# Fitting a helical minibinder to a SpoIIAA-like protein

This site on a SpoIIAA-like protein from Bacillaceae posed a mixed chemical problem. Its helices and strands presented a broad spread of aliphatic and aromatic side chains, interrupted by lysines and an arginine. A binder had to cover the greasy surface without leaving those charges buried and unpaired.

All structures and binding outcomes here came from computed predictions of the interface, with no experiment behind them.

Target sequence: MLKKLNSSEANILEYEVTDGMSKAENDMLLRDLTQTMDKFGKVKLLVKLNDISVTEMEGFKERYIFAKEHLDKISKYAIVTDMKVAEAIQKVIDPITEMELKTFPPERENEARQWLR

Starting 87-residue minibinder: MSAKEVVKEAKKLLDDPNATKREILKMYVKLLRVLEEEEEKGEDDDSEEEKRYKKENREIIAYFGFDLILSGVSLEQIEKAAKEVDN

Computed backbone of the complex, before any changes:
């Protein structure tokens, strides 16, 4: 389930993902990002990850194509997730540090929001 | 494995409509391993072709990484894929 957070504003898009995304939710996320990029040029993104699931590769190719076309338009990327998931994410994304990317534990979610601002 | 070889393998996987989560995670680990090896060796004797594939490897890693984050990839899944690649 993907939920857009009420703290989203202007060029800052904030989401919570619980147990993956449906096709419709994935389409909405990509439309939100594209529309915000068209309006503001660049986007700052926050994603809160809850209850990591093994079922999430649906839409992988579509998101890959999106990243190929638009990743340079994401200026900051905050990931709010527990310590075990943060460690895994660091191993995955360390080589792609050309954007400003930070992980934050759930108890420091407000810190993540301040960092984007 | 060279940057050219891993990039070609990744593109073949991206064109496969039946690619599984396991295959995608293993491919990502392979891309990372090749990148790590290239950074240790440096760039001294690279041809222009090799430079292009090294750049393309980094781009593919970034695009996969963005998607894997949104997919909520767990530490257990990464460790399992890495073990399979290292064997």
């Amino acid at each position: 389930m993907l939920k857009k957070l009420n703290s989203s504003e202007a060029n800052i898009l904030e989401y919570e993902v619980t147990d993956g995304m449906s096709k419709a939710e994935n389409d909405m996320l990509l439309r939100d990002l594209t529309q915000t990029m068209d309006k503001f040029g660049k986007v700052k993104l926050l994603v809160k990850l809850n209850d990591i699931s093994v079922t999430e590769m649906e839409g992988f190719k579509e998101r890959y194509i999106f990243a190929k076309e638009h990743l340079d338009k994401i200026s900051k990327y905050a990931i709010v997730t527990d310590m075990k998931v943060a460690e895994a994410i660091q191993k995955v994304i360390d080589p792609i540090t050309e954007m400003e990317l930070k992980t934050f534990p759930p108890e420091r979610e407000n810190e993540a929001r301040q960092w984007l601002r | 494995m060279s940057a050219k070889e891993v990039v070609k393998e990744a593109k073949k996987l991206l064109d496969d409509p039946n690619a599984t989560k396991r295959e995608i995670l293993k491919m990502y680990v392979k891309l990372l391993r090749v990148l790590e090896e290239e950074e240790e060796k440096g760039e001294d004797d690279d041809s222009e072709e090799e430079k292009r594939y090294k750049k393309e490897n980094r781009e593919i890693i970034a695009y996969f990484g963005f998607d894997l984050i949104l997919s909520g990839v767990s530490l257990e899944q990464i460790e399992k894929a890495a073990k399979e690649v290292d064997n």

Each mutant was built on the running best, initially the starting design, and compared with it. Every swap was in the binder.

## 1. G72→L

Loop residue G72 only grazed target I52 and S53. With leucine there, predicted affinity fell, and the swap was dropped. No reliable pose emerged, so contacts could not explain why. The loop may have needed glycine's small size or backbone freedom.

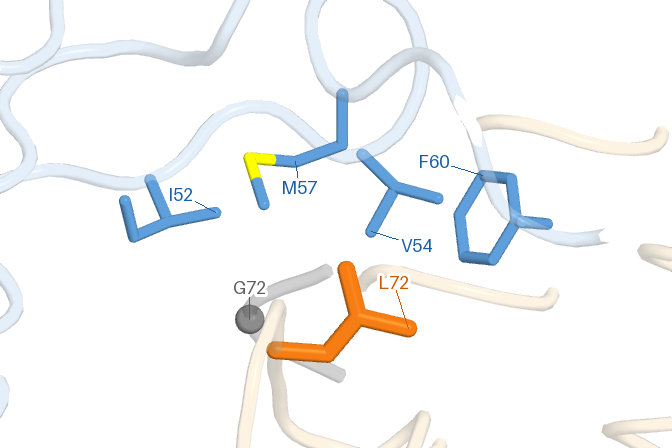
G72→L near target I52, V54, M57 and F60, with the old side chain gray, the new one orange and target residues blue. In every panel, a dashed line is a polar contact in that particular model; only those that persist from model to model count as bonds in the text.

## 2. A62→L

A62, in helix 3, rested against target I96. Predicted affinity rose with leucine, making this the running best. L62 kept that contact and also reached target L71, I93 and T97, probably filling hydrophobic space that a methyl group had left empty.

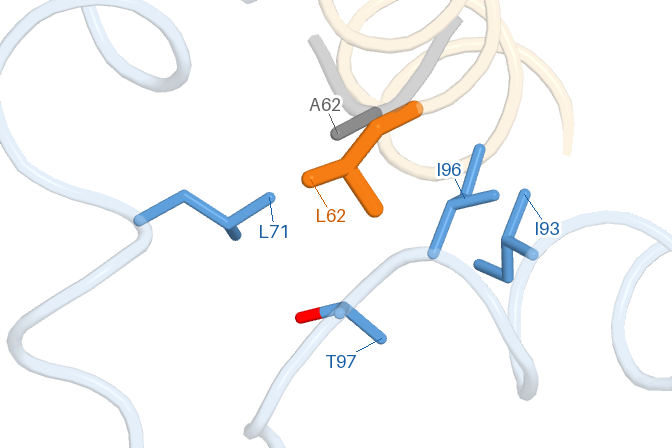
A62→L with target L71, I93, I96 and T97.

## 3. L14→V and K21→A

In helix 1, L14 touched target Y64 and made a backbone hydrogen bond to target K61. In helix 2, K21 lay against target M57 and hydrogen-bonded to the backbone of target T55.

The pair increased predicted affinity and was carried forward. Both hydrogen bonds disappeared, but V14 met target F60 and Y64, A21 retained target M57, and binder D15 gained a salt bridge to target K61. Smaller side chains may have let these helices settle better.

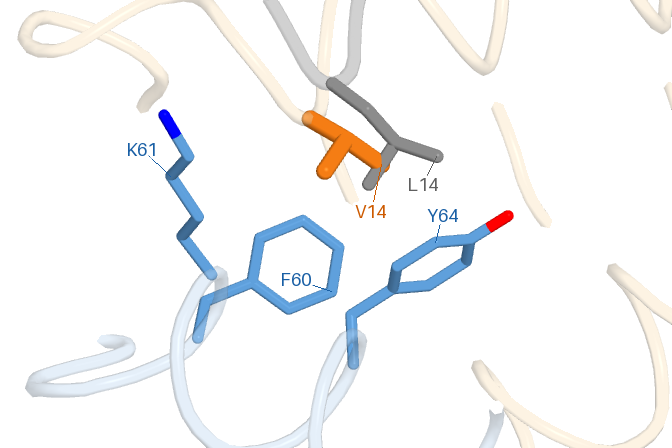
L14→V with target F60, K61 and Y64.

## 4. F66→L and I78→L

The binder's F66, in helix 3, contacted the target's F66, A67, L71, I74 and Y77, while I78 in helix 4 touched target V85. Predicted affinity was higher, and both swaps joined the running best.

L66 sat among target L71, Y77, I93 and M99, and L78 stayed on target V85. Leucine perhaps suited the pocket better than a flat ring, although neither swap was tested alone.

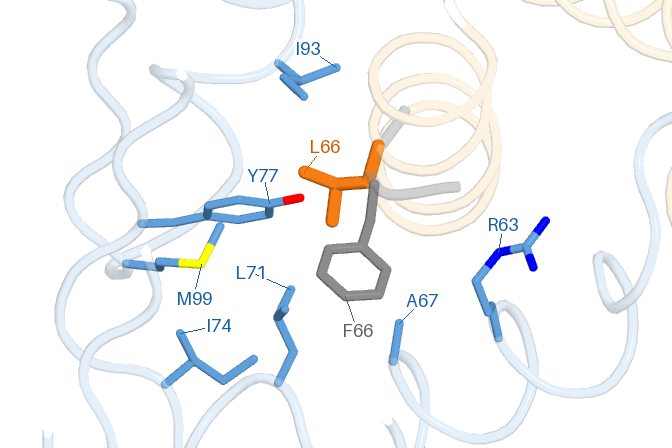
F66→L among target A67, L71, I74, Y77, I93 and M99.

## 5. V14→L

V14 lay against target F60, K61 and Y64. Restoring leucine decreased predicted affinity, so valine stayed. L14 had the same neighbors, but binder L62 lost target T97 and binder L66 lost target I93. This reversal isolated a preference for valine, possibly because the longer side chain shifted the binder's seating.

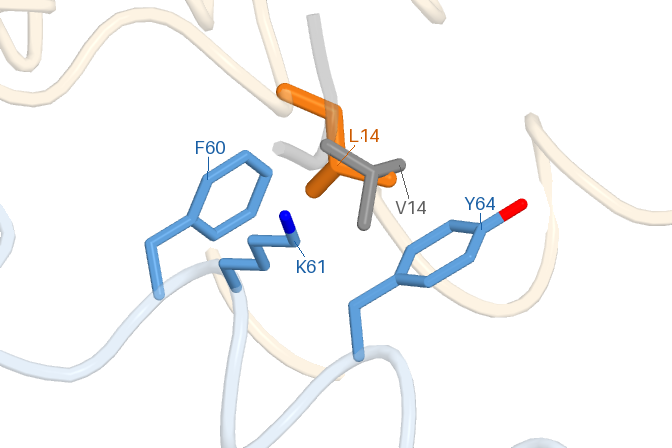
V14→L beside target F60, K61 and Y64.

## 6. I24→M and S71→I

I24 in helix 2 touched target M57 and F60, and S71 in helix 3 also touched that methionine. Predicted affinity fell sharply, and neither swap was kept.

M24 held the same partners, while I71 added target V54 and a backbone-to-backbone hydrogen bond with target G20. Binder L62, L66 and D67 each lost contact elsewhere, which may have outweighed those gains.

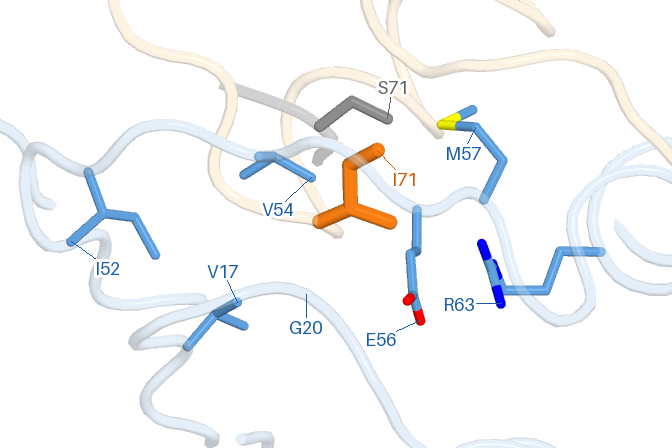
S71→I near target G20, V54 and M57.

## 7. D67→N

D67, in helix 3, formed a salt bridge with target R63 and leaned on target M57 and F60. Predicted affinity was much lower with asparagine, so aspartate remained. N67 hydrogen-bonded to target R63 and the backbone of target F60. Because the two side chains are similar in size, the missing charge was the likely cost.

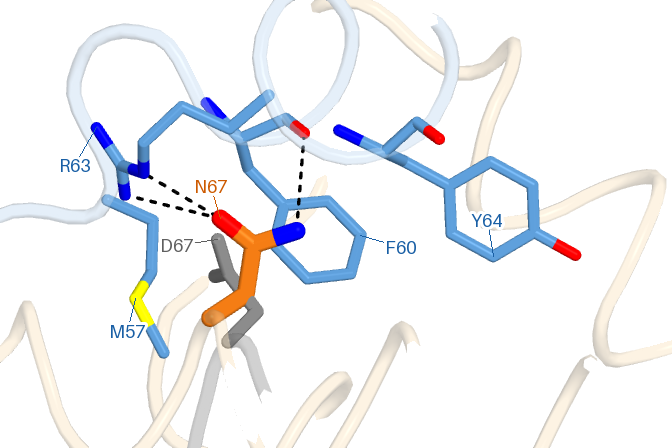
D67→N with target M57, F60, R63 and Y64.

## 8. Y63→S

Y63, in helix 3, spread across target Y64, A67 and K68. Serine brought a large decrease in predicted affinity and was discarded. S63 kept those neighbors and hydrogen-bonded to the backbone of target K68, but binder L66 lost target L71 and I93. The new bond apparently could not replace the ring's broad surface.

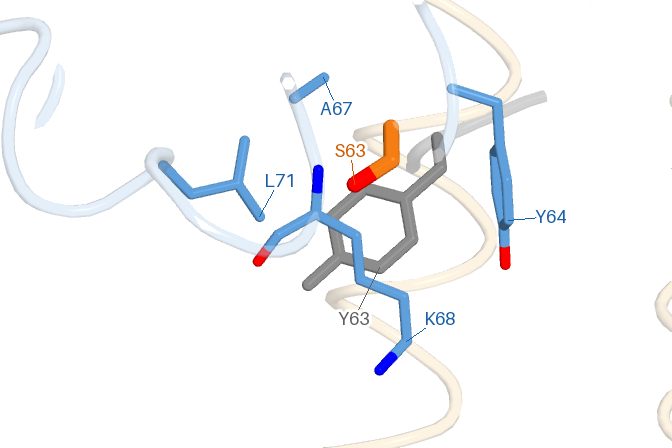
Y63→S with target Y64, A67, K68 and L71.

## 9. A21→M and I69→W

A21 touched target M57, and I69 in helix 3 nestled among target I79, A86 and I89. Predicted affinity fell steeply, leaving the running best unchanged.

M21 added target V54 and T55, and W69 reached target Y77 and L101, while binder L66 lost target L71 and I93. The indole may have crowded that leucine, though the methionine could also have contributed.

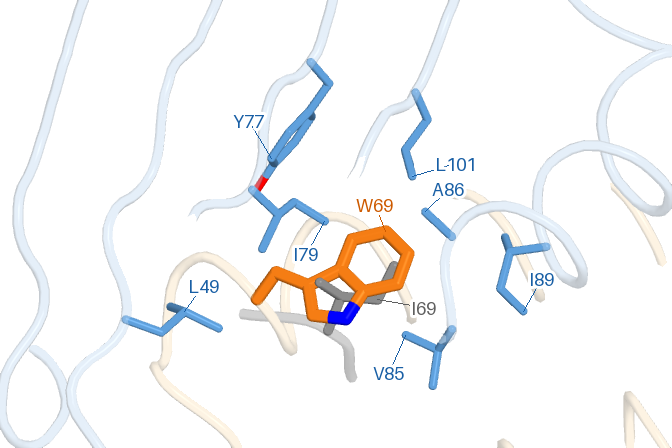
I69→W among target Y77, I79, A86, I89 and L101.

## 10. D67→V and L70→W

D67 paired with target R63, while L70, also in helix 3, only brushed target V47, L49, I52, R63 and Y77. This mutant had far lower predicted affinity and was set aside.

V67 touched target F60, R63 and Y64. W70 contacted target L45 and R63 and hydrogen-bonded to target Y77. Losing the salt bridge probably hurt again, but tryptophan's effect could not be separated out.

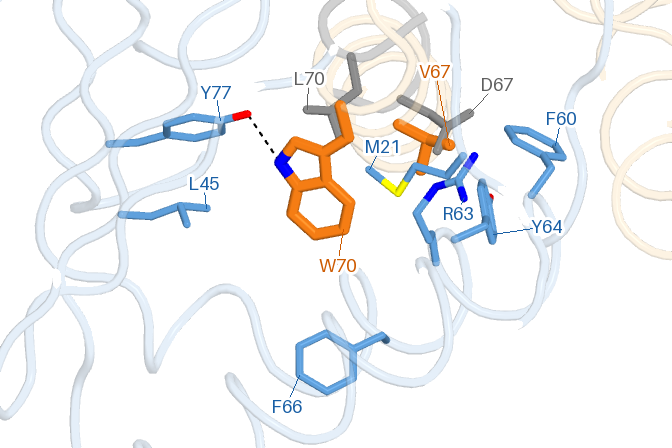
D67→V and L70→W with target L45, F60, R63, Y64 and Y77.

## 11. V73→I

Loop residue V73 made glancing contact with target M83 and V85. Predicted affinity decreased with isoleucine, and valine was retained. I73 met target V54, while binder L62 and L66 lost some of their packing. The extra carbon may have nudged helix 3 out of position.

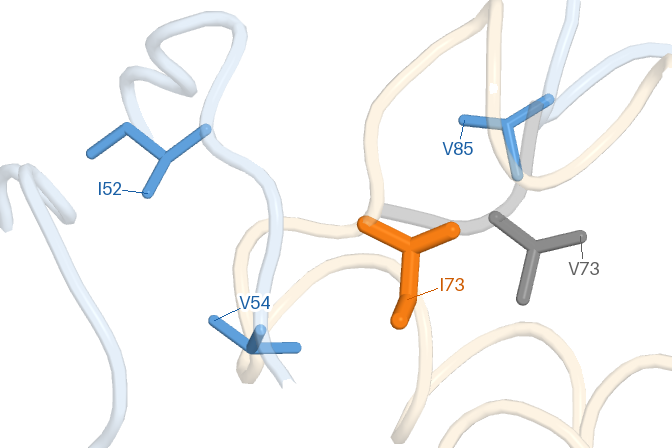
V73→I near target I52, V54 and V85.

## 12. S71→Y

S71 rested on target M57. Tyrosine left predicted affinity essentially unchanged and was not adopted. Y71 added target G20, V54, E56 and R63, plus a hydrogen bond to the backbone of target E58, while binder L75 lost target V85. There seemed to be room for a ring, but no net reward.

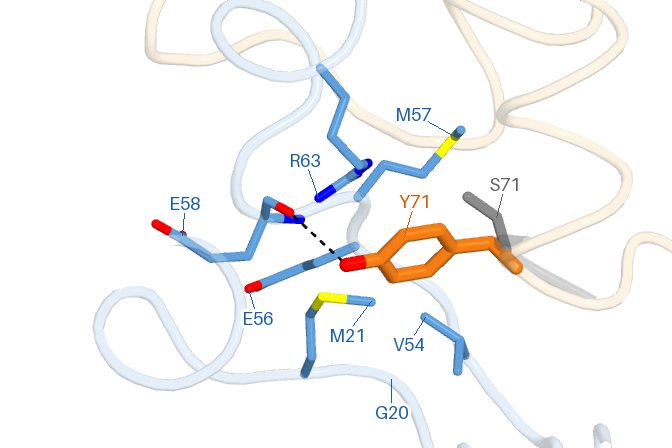
S71→Y with target G20, V54, E56, M57, E58 and R63.

## 13. R58→K

R58, in helix 3, lay against target I96. Predicted affinity increased with lysine, giving a new running best. K58 hardly reached that isoleucine, but binder L32, I60 and I61 picked up target V92, Y64 and I96, respectively, as binder L62 let go of the last. The benefit was plausibly indirect, with removal of the bulky guanidinium letting other residues settle.

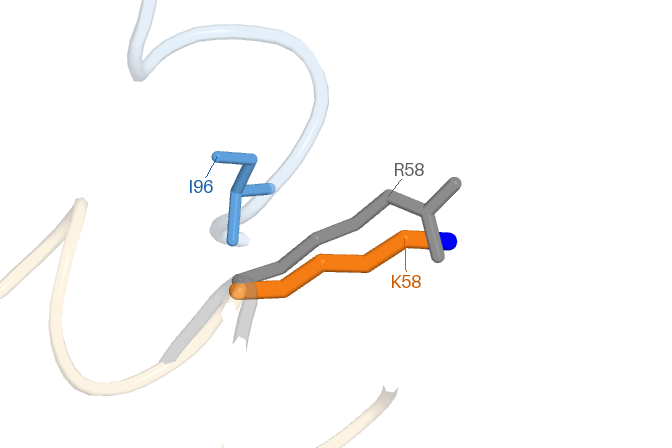
R58→K beside target I96.

## 14. T20→A

T20, in the loop before helix 2, only skimmed target M57. Predicted affinity fell a long way, so threonine stayed. A20 had no consistent target contact, and binder V14, L32 and I60 each lost a partner. Direct contacts explained little here. Threonine often caps the start of a helix, and it may have done so in this binder.

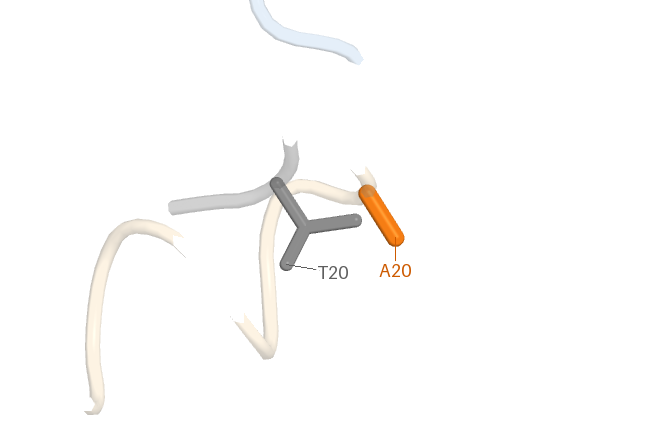
T20→A, with no target residue close enough to be drawn.

## 15. L68→F

L68, in helix 3, lightly touched target I89. Predicted affinity was much lower with phenylalanine, which was not kept. F68 contacted target M57, while binder D67 lost that methionine and binder V14 lost target K61. The ring may have intruded on space that was already well used.

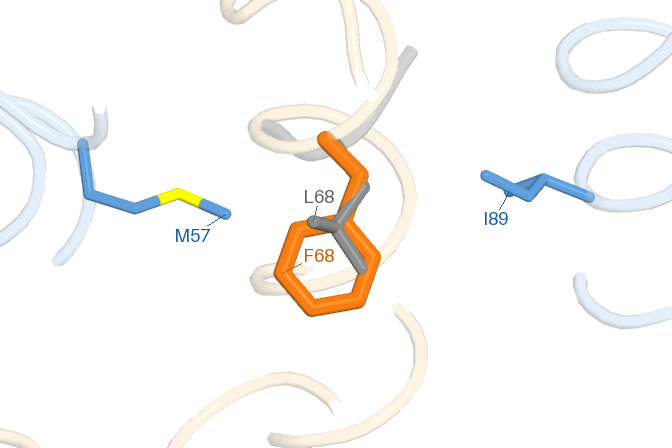
L68→F with target M57 and I89.

## 16. I24→L and S71→M

I24 contacted target M57 and F60, and S71 shared the former. Together the swaps greatly decreased predicted affinity, and both were dropped.

L24 kept its partners and M71 added target G20 and R63, but the contacts gained in mutant 13 vanished. Both mutants that replaced I24 fared badly, hinting that its shape mattered, although each also changed S71.

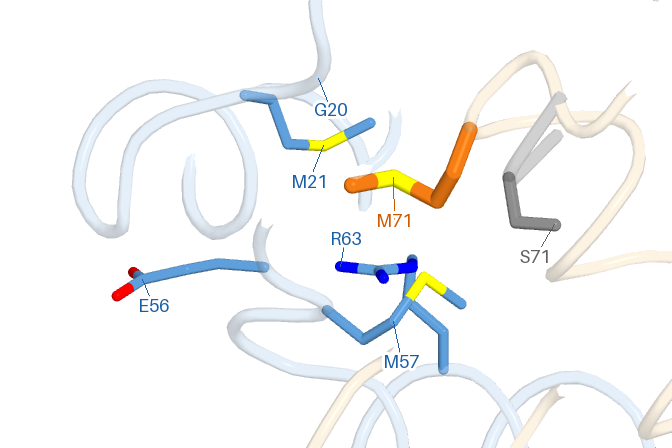
S71→M near target G20, M57 and R63.

## 17. I60→Y and V73→L

I60 in helix 3 touched target Y64, and V73 now sat against target V85. A large fall in predicted affinity followed, and the running best stood. Y60 stayed on target Y64, whereas L73 only grazed target I52, V54, M83 and V85. A poorer loop fit would agree with mutant 11, but either swap could have been responsible.

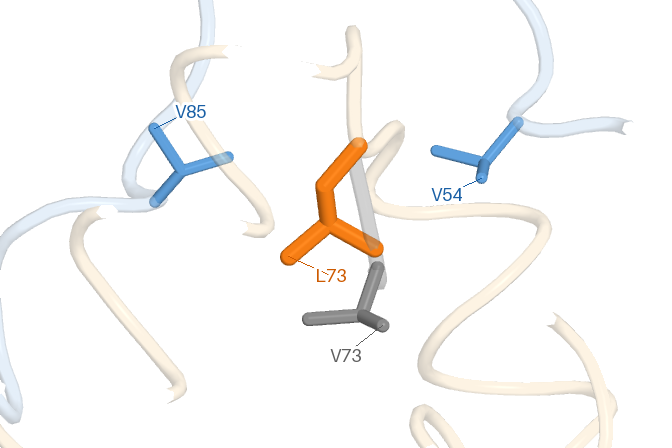
V73→L with target V54 and V85.

## 18. V14→K and G72→A

V14 was tucked against target F60, K61 and Y64, and G72 lay just within reach of target I52 and M83. Predicted affinity was far lower, so neither swap survived. The pose was too uncertain to interpret. Binder K14 might have been repelled by target K61, or the loop might again have missed its glycine.

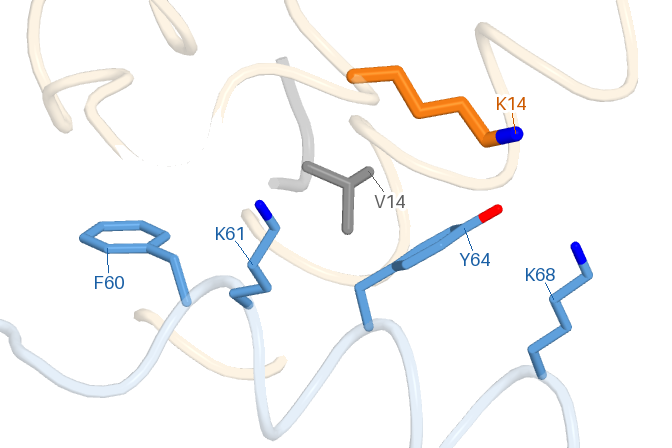
V14→K near target F60, K61, Y64 and K68.

## 19. Y63→E

Y63 covered target Y64, A67, K68 and L71. With glutamate, predicted affinity decreased sharply, and tyrosine was kept. E63 lost target L71 and made no salt bridge with target K68 despite touching it. As with serine, the likely cost was the loss of aromatic surface.

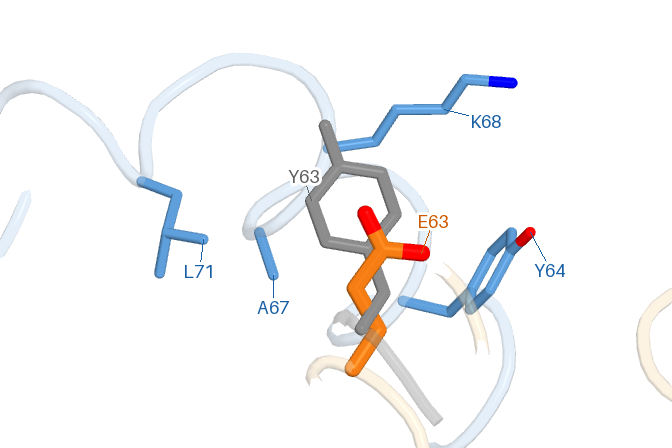
Y63→E with target Y64, A67, K68 and L71.

## What this target wants from a binder

The overall best was mutant 13, carrying L14→V, K21→A, R58→K, A62→L, F66→L and I78→L. Its predicted affinity was much higher than the starting design's, and its interface was modelled with confidence.

Final sequence: MSAKEVVKEAKKLVDDPNATAREILKMYVKLLRVLEEEEEKGEDDDSEEEKRYKKENKEIILYFGLDLILSGVSLEQLEKAAKEVDN

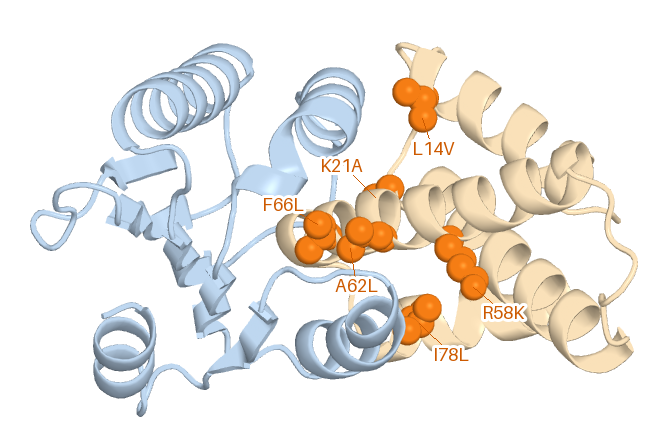
The final complex, with the target pale blue, the binder pale orange and side chains that differ from the start as orange spheres.

The predictions favored an interface carried by binder helix 3. It did best with leucines at 62 and 66 against target L71 and I93, isoleucine at 69 against target I79 and I89, an aromatic ring at 63 over target Y64 and K68, and a carboxylate at 67 for target R63.

Around that core, the favored design placed compact V14 against target F60 and Y64, D15 opposite target K61, and A21 and I24 on target M57. Binder V73, L75 and L78 covered target V85. Lysine was preferred to arginine at binder position 58, and binder T20 and G72 were worth keeping despite their scant contact.

The predictions argued against neutralizing binder D67, removing the ring from binder Y63, or enlarging binder positions 14, 68, 72 and 73. Tryptophan at 69 or 70 also looked unfavorable, though it appeared only in paired swaps. Extra contacts at a swapped residue were a poor guide by themselves, since they often came with lost packing at binder L62 and L66.